User: The target is a DUF6148 family protein from Bacillales.
Target sequence: MSNIKNELVDAQEMLKLWRDAEKNLASGRVKSYAVGSRNLTYLDLKEITERITYWENKVKKLKILASGRQIRRAKRFIPRDL
Starting nanobody, numbered sequentially along the chain: QVQLQESGGGTVQPGGSLKLSCSAAPEYANRLQNAGWFRQAPGQEREFVAGIRWFTGRTYYADSVKGRFTISRDNAMNAVYLQMNSVKAEDTAVYYCAASESLDFSPPPEEWDYWGQGTQVTVSS

Predicted structure:
Amino acid sequence: MSNIKNELVDAQEMLKLWRDAEKNLASGRVKSYAVGSRNLTYLDLKEITERITYWENKVKKLKILASGRQIRRAKRFIPRDL
Amino acid sequence: QVQLQESGGGTVQPGGSLKLSCSAAPEYANRLQNAGWFRQAPGQEREFVAGIRWFTGRTYYADSVKGRFTISRDNAMNAVYLQMNSVKAEDTAVYYCAASESLDFSPPPEEWDYWGQGTQVTVSS
Repeated sequence: MSNIKNELVDAQEMLKLWRDAEKNLASGRVKSYAVGSRNLTYLDLKEITERITYWENKVKKLKILASGRQIRRAKRFIPRDL
Repeated sequence: QVQLQESGGGTVQPGGSLKLSCSAAPEYANRLQNAGWFRQAPGQEREFVAGIRWFTGRTYYADSVKGRFTISRDNAMNAVYLQMNSVKAEDTAVYYCAASESLDFSPPPEEWDYWGQGTQVTVSS
């Protein structure tokens, strides 16, 4: 519970990082784009796209976890007639 | 093989400060997702101290060191640092630099793939 927010922020930051790389390289304005210790080029666009997909899915999953699936678990098993 | 080399260990008085350094060979830096520090005191299990998301610089800490220790990185040097402030006797341990290829945030100990040799930190009066 306490760390889901940190995991979501981490995933959102990673997603932004890879989206920024794609934007800069796909525009053709730069020959390389630094991410951490890597220098990415146009030849890395397939990997960049795969990373974006990964982090998009991770963000979706973490948003669901952060929204609290507790409502489904808690309310469906409390009989009204008891 | 990945070589992680620690330096900066030594003896420090309680309340003092010490900075540890760790560097990785350049050919492995592309795969790293997390870097960090673990420590092991005699008779204790190795415990997590601090970690950093390699690509974004986002940091995370064990509760026992939060507010006293700071992890940082230098992407050009493929290096990670641990600034230890306000040290206590319980900080006495062998400190290990570690790195992970796991995409998970703050990976569990078994998902750290590379380890240094360790550097001794001793807090004594």
The structures and the outcomes discussed here are all computed predictions, not measurements. Does L103I, in CDR3, disrupt the nanobody's association with the target?

Model: Yes, association is predicted to be disrupted, so the template stays as it was. Leu103 packs on the target's Tyr54 and Trp55, and Ile103 is modelled against the same two. The contacts therefore don't explain the loss. Isoleucine's branch sits closer to the backbone, so it may simply fill the space less well.

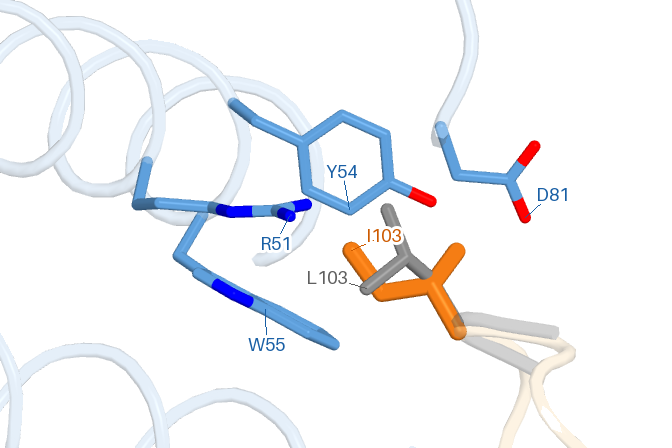
Close-up of L103I near the target's Arg51, Tyr54, Trp55 and Asp81, with the old side chain in gray, the new one in orange and the target's residues in blue. These views use one predicted model apiece and draw its polar contacts as dashes; the text goes by what most predictions agree on, which may be fewer bonds.

User: Compare the N30R variant, changed in CDR1, with the template: which binds the target more tightly?

Model: Neither; the prediction has them looking equivalent, and the template is kept. Asn30 rests on the target's Arg38, and so does Arg30. The new side chain is longer and positively charged, but it meets another positive charge there, so the extra reach probably buys little.

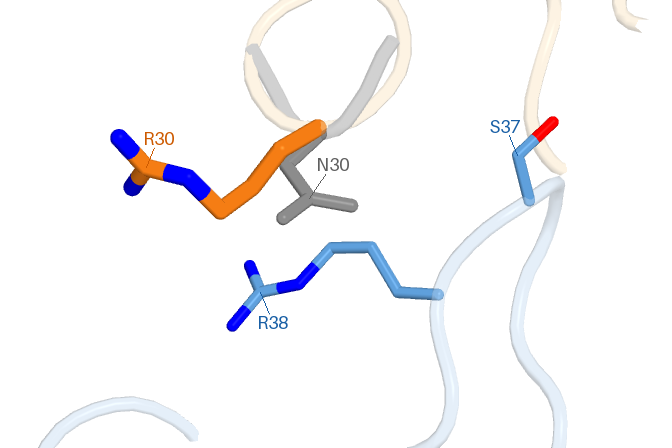
Close-up of N30R beside the target's Ser37 and Arg38.

User: Assess whether R58S, in CDR2, damages binding to the target.

Model: It does; binding is predicted to suffer badly, and Arg58 stays. In the template, Arg58 packs on the target's Val9 and Asp10 and forms a salt bridge with its Glu13. The variant yields no reliable placement on the target, so its new contacts can't be read. Serine is short and uncharged, so it likely can't replace either the reach or the charge pairing.

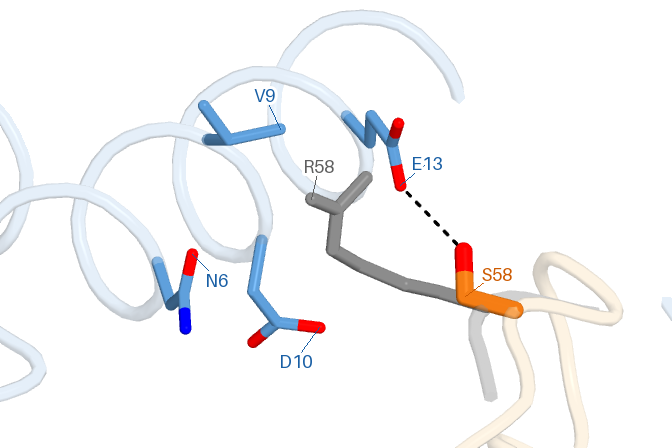
Close-up of R58S near the target's Asn6, Val9, Asp10 and Glu13.

User: True or false: the T56S variant, also changed in CDR2, would outperform the template in binding the target.

Model: False; it is predicted to underperform by a wide margin, so Thr56 remains. Thr56 packs on the target's Glu13 and Met14. Serine keeps the hydroxyl and loses only a methyl group, which may matter for packing against Met14. That is a tentative reason for so large a drop, because this variant's modelled pose is also too uncertain to show what replaces those contacts.

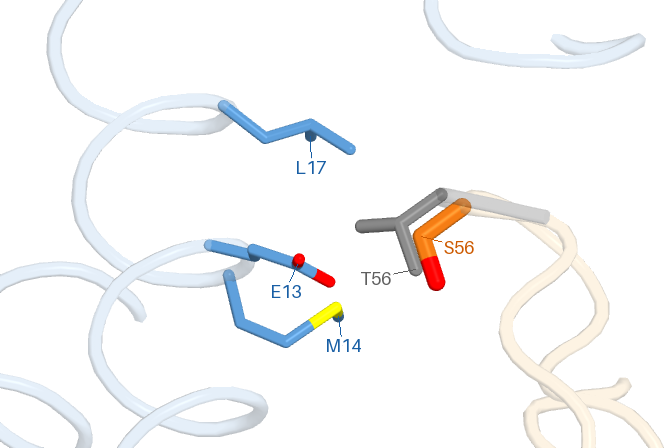
Close-up of T56S near the target's Glu13, Met14 and Leu17.

User: Could N30R, F55Y and L103R together cost the nanobody some of its grip on the target?

Model: No, the grip is predicted to tighten, and all three changes carry forward into the template. Arg30 still packs on the target's Arg38, and its backbone now hydrogen-bonds to Arg51. Phe55 packs on the target's Met14, Trp18, Val35 and Gly36; Tyr55 keeps the first three, and packs on and hydrogen-bonds to Arg38. Arg103 covers Tyr54 and Trp55 as Leu103 did. Nearby, the nanobody's Asn75 and Asn78 both pick up the target's Ser37.

N30R alone is neutral, so the gain probably involves the other two changes, though nothing separates them. Tyrosine plausibly helps by adding a polar group to an aromatic ring.

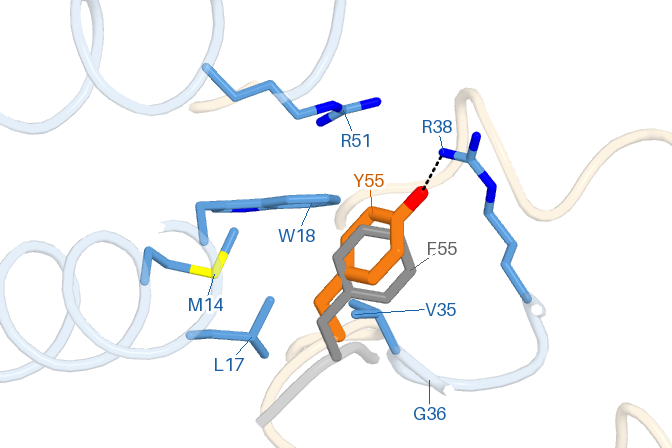
Close-up of F55Y near the target's Met14, Leu17, Trp18, Val35, Gly36, Arg38 and Arg51.

User: Does R58F disrupt the nanobody's association with the target?

Model: Yes, association is predicted to be severely disrupted, and the template keeps Arg58. That arginine packs on the target's Val9 and Asp10 and pairs with Glu13. Phenylalanine brings bulk but no charge, and the model again finds no dependable pose. Together with R58S, this suggests that neither a small polar group nor a large greasy one can stand in for a positive charge beside these acids.

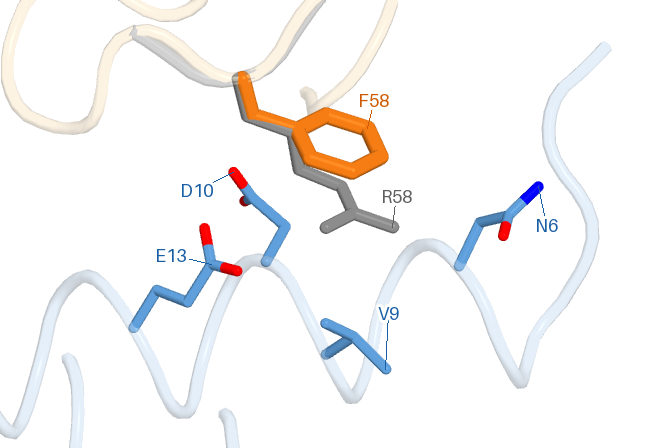
Close-up of R58F, laid onto the earlier design's pose, near the target's Asn6, Val9, Asp10 and Glu13.

User: Compare the Q33E variant, changed in CDR1, with the template: which binds the target more tightly?

Model: The Q33E variant, by prediction, and Glu33 joins the template. Gln33 only grazes the target's Met14 and Arg51, whereas Glu33 forms a salt bridge with Arg51. The nanobody's Arg103 also gains one with the target's Glu50. A negative charge facing an arginine is the likely source of the improvement.

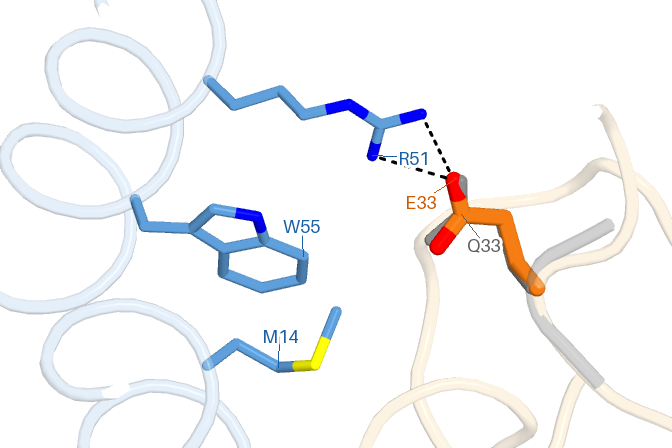
Close-up of Q33E near the target's Met14, Arg51 and Trp55.

User: Assess whether W54L, in CDR2, damages binding to the target.

Model: It doesn't; binding is predicted to improve, and Leu54 is carried forward. Trp54 makes only marginal contact with the target's Ser37, and Leu54 makes no steady contact at all. Meanwhile the nanobody's Arg53 comes to pack on the target's Trp55, and Tyr55 on Arg51. Perhaps the smaller side chain lets these neighbors settle better, though the contacts don't prove it.

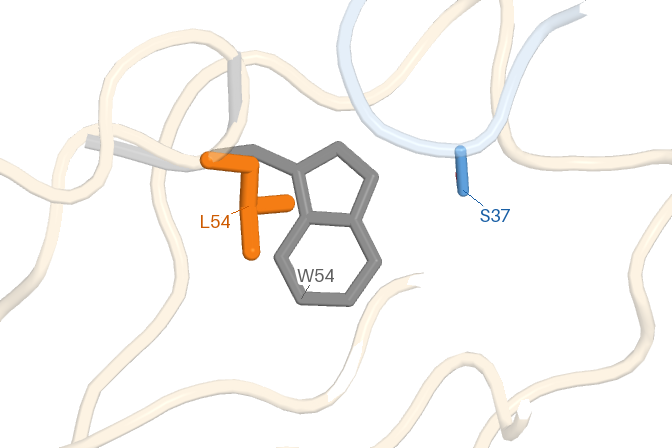
Close-up of W54L near the target's Ser37.

User: True or false: the E111G variant, changed in CDR3, would outperform the template in binding the target.

Model: False; it is predicted to underperform, so Glu111 stays. Neither Glu111 nor Gly111 steadily touches the target, so any effect is indirect. The nanobody's Tyr60 and Asp104 gain hydrogen bonds to the target's Asp10 and Tyr54, but Arg53 and Arg103 lose their packing on Trp55, and Tyr55 loses Arg51. Glycine's flexibility may loosen the loop, but the contacts can't confirm it.

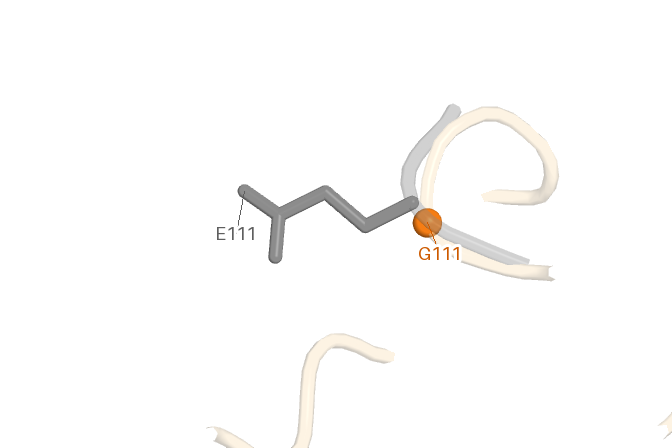
Close-up of E111G, where no target residue is close enough to be drawn.

User: Could R103L cost the nanobody some of its grip on the target?

Model: No, the grip is predicted to stay as before, and the template is unchanged. Arg103 pairs with the target's Glu50, sits near the like charge of Arg51, and packs on Tyr54 and Trp55. Leu103 keeps only the packing on those two aromatics, while the nanobody's Tyr55 lets go of Arg51. The retained packing seems to be enough here, with the salt bridge adding little.

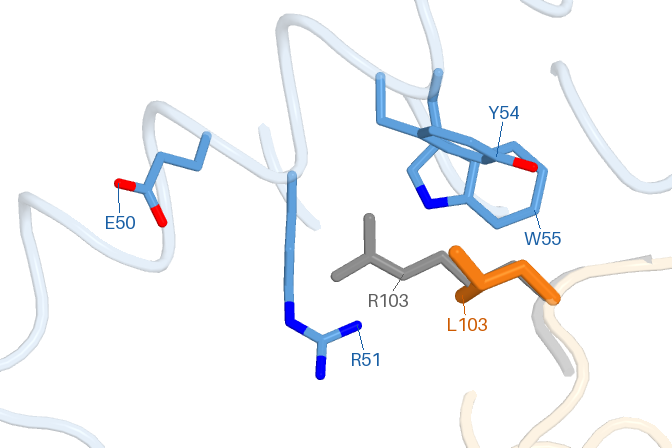
Close-up of R103L near the target's Glu50, Arg51, Tyr54 and Trp55.

User: Does R30Y, in CDR1, disrupt the nanobody's association with the target?

Model: No, association is predicted to be unaffected, and Arg30 is retained. Arg30 and Tyr30 both pack on the target's Arg38. Swapping a charged chain for an aromatic one makes no visible difference, which suggests this spot asks little of its side chain.

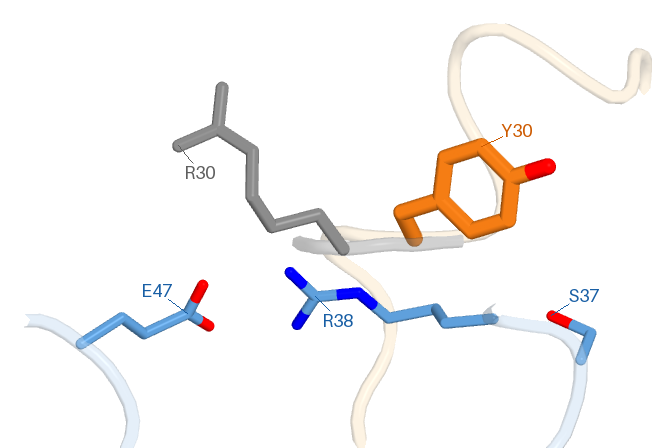
Close-up of R30Y near the target's Ser37, Arg38 and Glu47.

User: Compare the R103K variant with the template: which binds the target more tightly?

Model: Neither; they are predicted to be equivalent, and the template keeps Arg103. Lys103 still packs on the target's Tyr54 and Trp55 and still sits near Arg51's like charge, but loses the salt bridge with Glu50. The nanobody's Tyr55 gains a hydrogen bond to Arg51, and Asn75 gains one to the backbone of Gly36. As with R103L, keeping the packing appears to matter more than keeping the salt bridge.

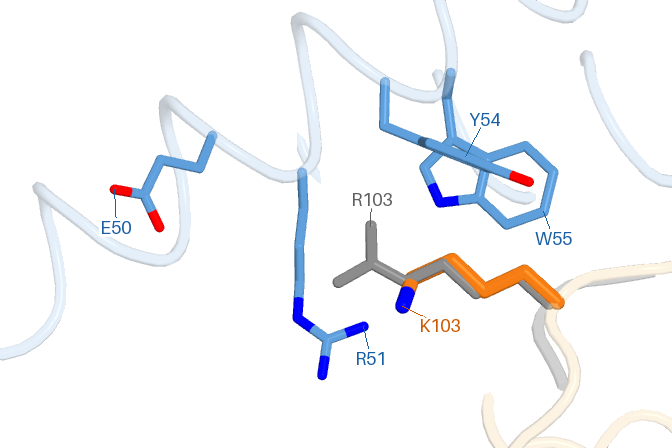
Close-up of R103K near the target's Glu50, Arg51, Tyr54 and Trp55.

User: Assess whether R53H, in CDR2, damages binding to the target.

Model: It does; binding is predicted to suffer heavily, so Arg53 stays. Arg53 forms a salt bridge with the target's Asp10 and packs on Met14 and Trp55, while His53 keeps only Met14. The nanobody's Arg58 now pairs with Asp10 but no longer packs on it or on Val9, and Thr56 loses Met14. Histidine is shorter and usually carries little charge, so it is probably a poor substitute here.

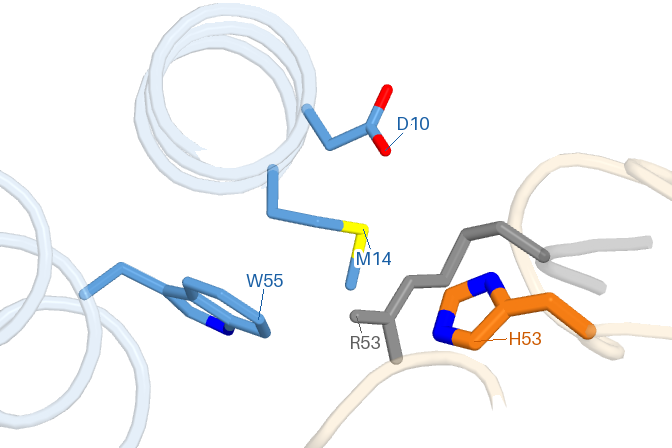
Close-up of R53H near the target's Asp10, Met14 and Trp55.

User: True or false: the variant combining Y55T, R103M and D104W would outperform the template in binding the target.

Model: False; it is predicted to fall far short, and none of the three is adopted. Tyr55 packs on the target's Met14, Trp18, Val35, Arg38 and Arg51 and hydrogen-bonds to Arg38; Thr55 keeps only Met14 and Val35. Met103 still packs on Tyr54 and Trp55, and now on Arg51, but gives up the Glu50 salt bridge. Asp104 loses its salt bridge with Lys58, as Trp104 merely brushes Glu7. Lost aromatic surface and lost charge pairing may both contribute, in shares this variant can't reveal.

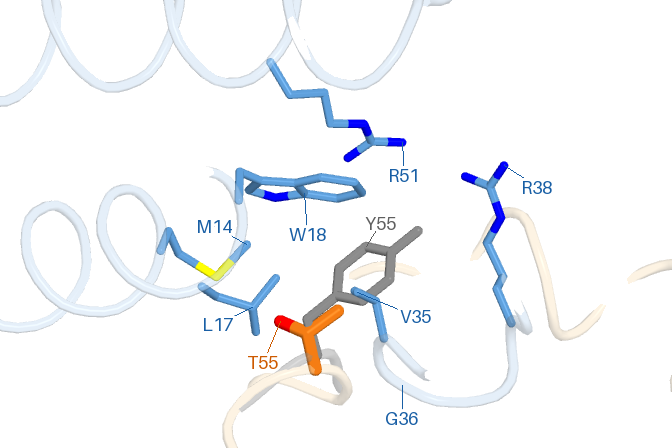
Close-up of Y55T near the target's Met14, Leu17, Trp18, Val35, Gly36, Arg38 and Arg51.

User: Could R30G cost the nanobody some of its grip on the target?

Model: No, the grip is predicted to stay as before, and the template keeps Arg30. Its packing on the target's Arg38 shrinks to a faint touch on Arg38 and Arg51 with Gly30. Since even removing the side chain changes nothing noticeable, that packing probably contributes little.

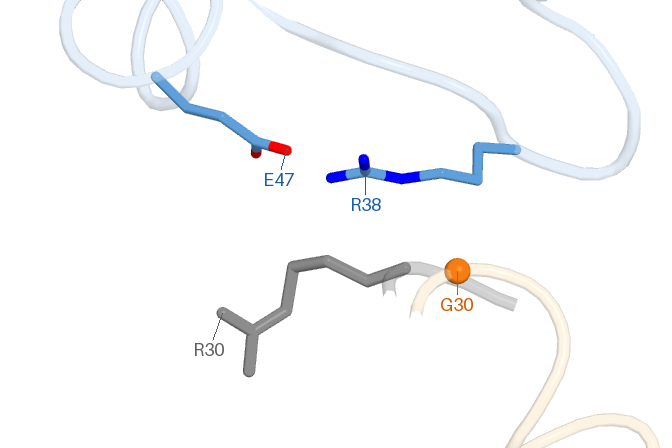
Close-up of R30G near the target's Arg38 and Glu47.

User: Does S106D, in CDR3, disrupt the nanobody's association with the target?

Model: No, association is predicted to be unaffected, and Ser106 remains. Ser106 has only a fleeting contact with the target's Ser2, and Asp106 has no steady one. With so little at stake, the added negative charge likely finds no partner and does no harm.

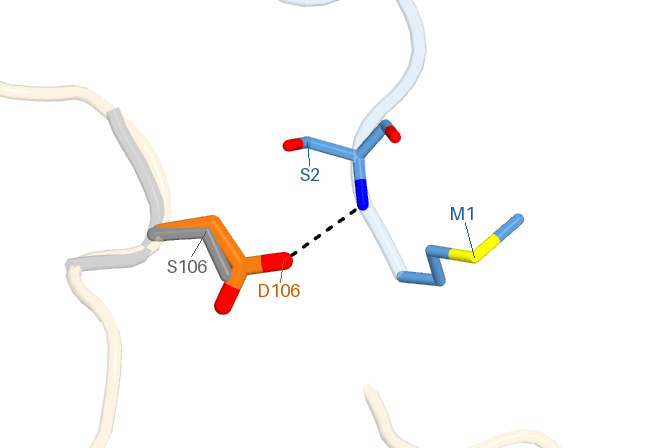
Close-up of S106D near the target's Met1 and Ser2.

User: Compare the variant combining Y55F, R58W and R103F with the template: which binds the target more tightly?

Model: The template does, by a wide predicted margin, so all three changes are dropped. Phe55 keeps the packing on the target's Met14, Trp18, Val35 and Arg38 but loses Arg51 and the hydrogen bond to Arg38. Trp58 packs on Asn6 and Val9 without the salt bridge to Glu13. Phe103 packs on Arg51, Tyr54 and Trp55 but can't pair with Glu50. Losing the charge at 58 is a plausible culprit, given R58S and R58F, but the three effects aren't separated.

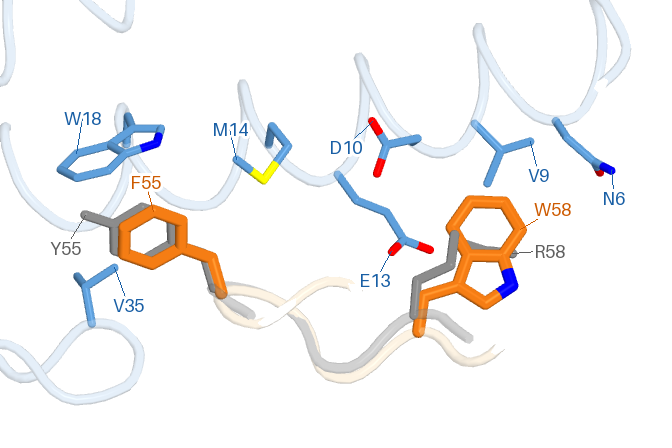
Close-up of Y55F and R58W near the target's Asn6, Val9, Asp10, Glu13, Met14, Trp18 and Val35.

User: Assess whether Y55L, R103L and E111G together damage binding to the target.

Model: They do; binding is predicted to suffer greatly, and the template stands. Leu55 keeps the target's Met14, Trp18 and Val35 but loses both arginines, 38 and 51. Leu103 packs on Arg51 and Tyr54, no longer on Trp55, and Gly111 still touches nothing. The nanobody's Asp104 gains a hydrogen bond to Tyr54, but Arg53 loses Met14 and Trp55, and Phe105 loses Asn6. Alone, R103L is neutral and E111G costs less than this, so Y55L, or the combination, probably adds to the damage.

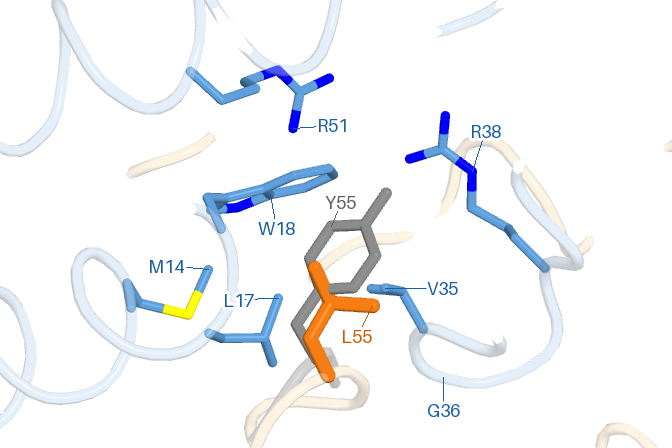
Close-up of Y55L near the target's Met14, Leu17, Trp18, Val35, Gly36, Arg38 and Arg51.

User: True or false: the Y55I variant would outperform the template in binding the target.

Model: False; it is predicted to underperform by a large margin, and Tyr55 stays. Ile55 packs on the target's Met14, Leu17, Trp18 and Val35, but loses Arg38, its hydrogen bond, and Arg51. Around it, the nanobody's Arg53 loses Trp55, and Thr56 loses Glu13 and Met14. Isoleucine has neither an aromatic ring nor a hydroxyl, which likely explains why a greasy replacement isn't enough.

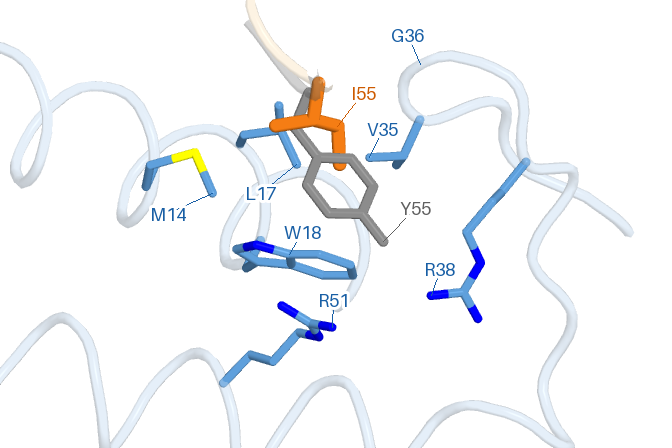
Close-up of Y55I near the target's Met14, Leu17, Trp18, Val35, Gly36, Arg38 and Arg51.

User: Which design is the best overall, and what does this target want from a binder?

Model: The best is the template carrying N30R, Q33E, W54L, F55Y and L103R, predicted to bind far better than the starting design.
Final nanobody sequence: QVQLQESGGGTVQPGGSLKLSCSAAPEYARRLENAGWFRQAPGQEREFVAGIRLYTGRTYYADSVKGRFTISRDNAMNAVYLQMNSVKAEDTAVYYCAASESRDFSPPPEEWDYWGQGTQVTVSS

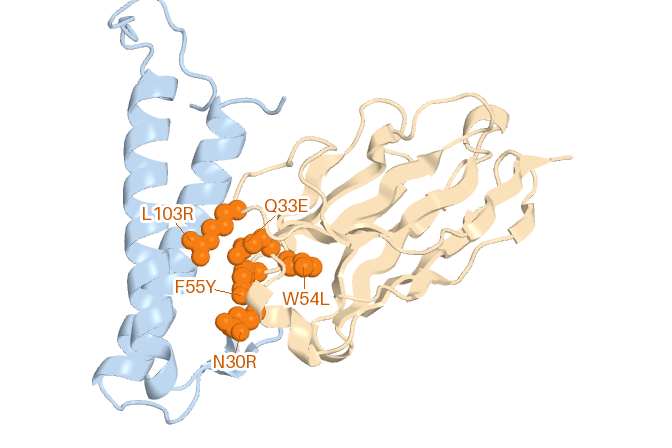
The whole final complex, with the target in pale blue, the nanobody in pale orange and the side chains that differ from the start as orange spheres.

The predictions favor a CDR2 that pairs charge with close packing. Positions 53 and 58 want arginine, facing the target's Asp10 and Glu13; histidine at 53, and serine or phenylalanine at 58, cost a great deal. Position 56 wants threonine, since even serine fails. Position 55 favors tyrosine, set among Met14, Trp18, Val35 and Arg38. Isoleucine fails there on its own, while threonine, leucine and phenylalanine were tried only alongside other changes. At 54, leucine is favored over tryptophan.

In CDR1, glutamate at 33 suits the target's Arg51, while position 30 tolerates almost anything tried. In CDR3, position 103 needs a side chain that covers Tyr54 and Trp55: arginine, lysine and leucine look interchangeable in the later template, though isoleucine is worse than leucine in the starting design. Asp104 pairs with Lys58 and is best kept, though its replacement was never tested alone. Phe105 packs on Ser2, Asn6, Glu7 and Asp10, and remains untested. Position 106 is permissive, but glycine at 111 is best avoided even though Glu111 doesn't touch the target.

Above all, the predictions advise against trading the CDR2 arginines for uncharged or weakly charged side chains, or Tyr55 for an aliphatic one.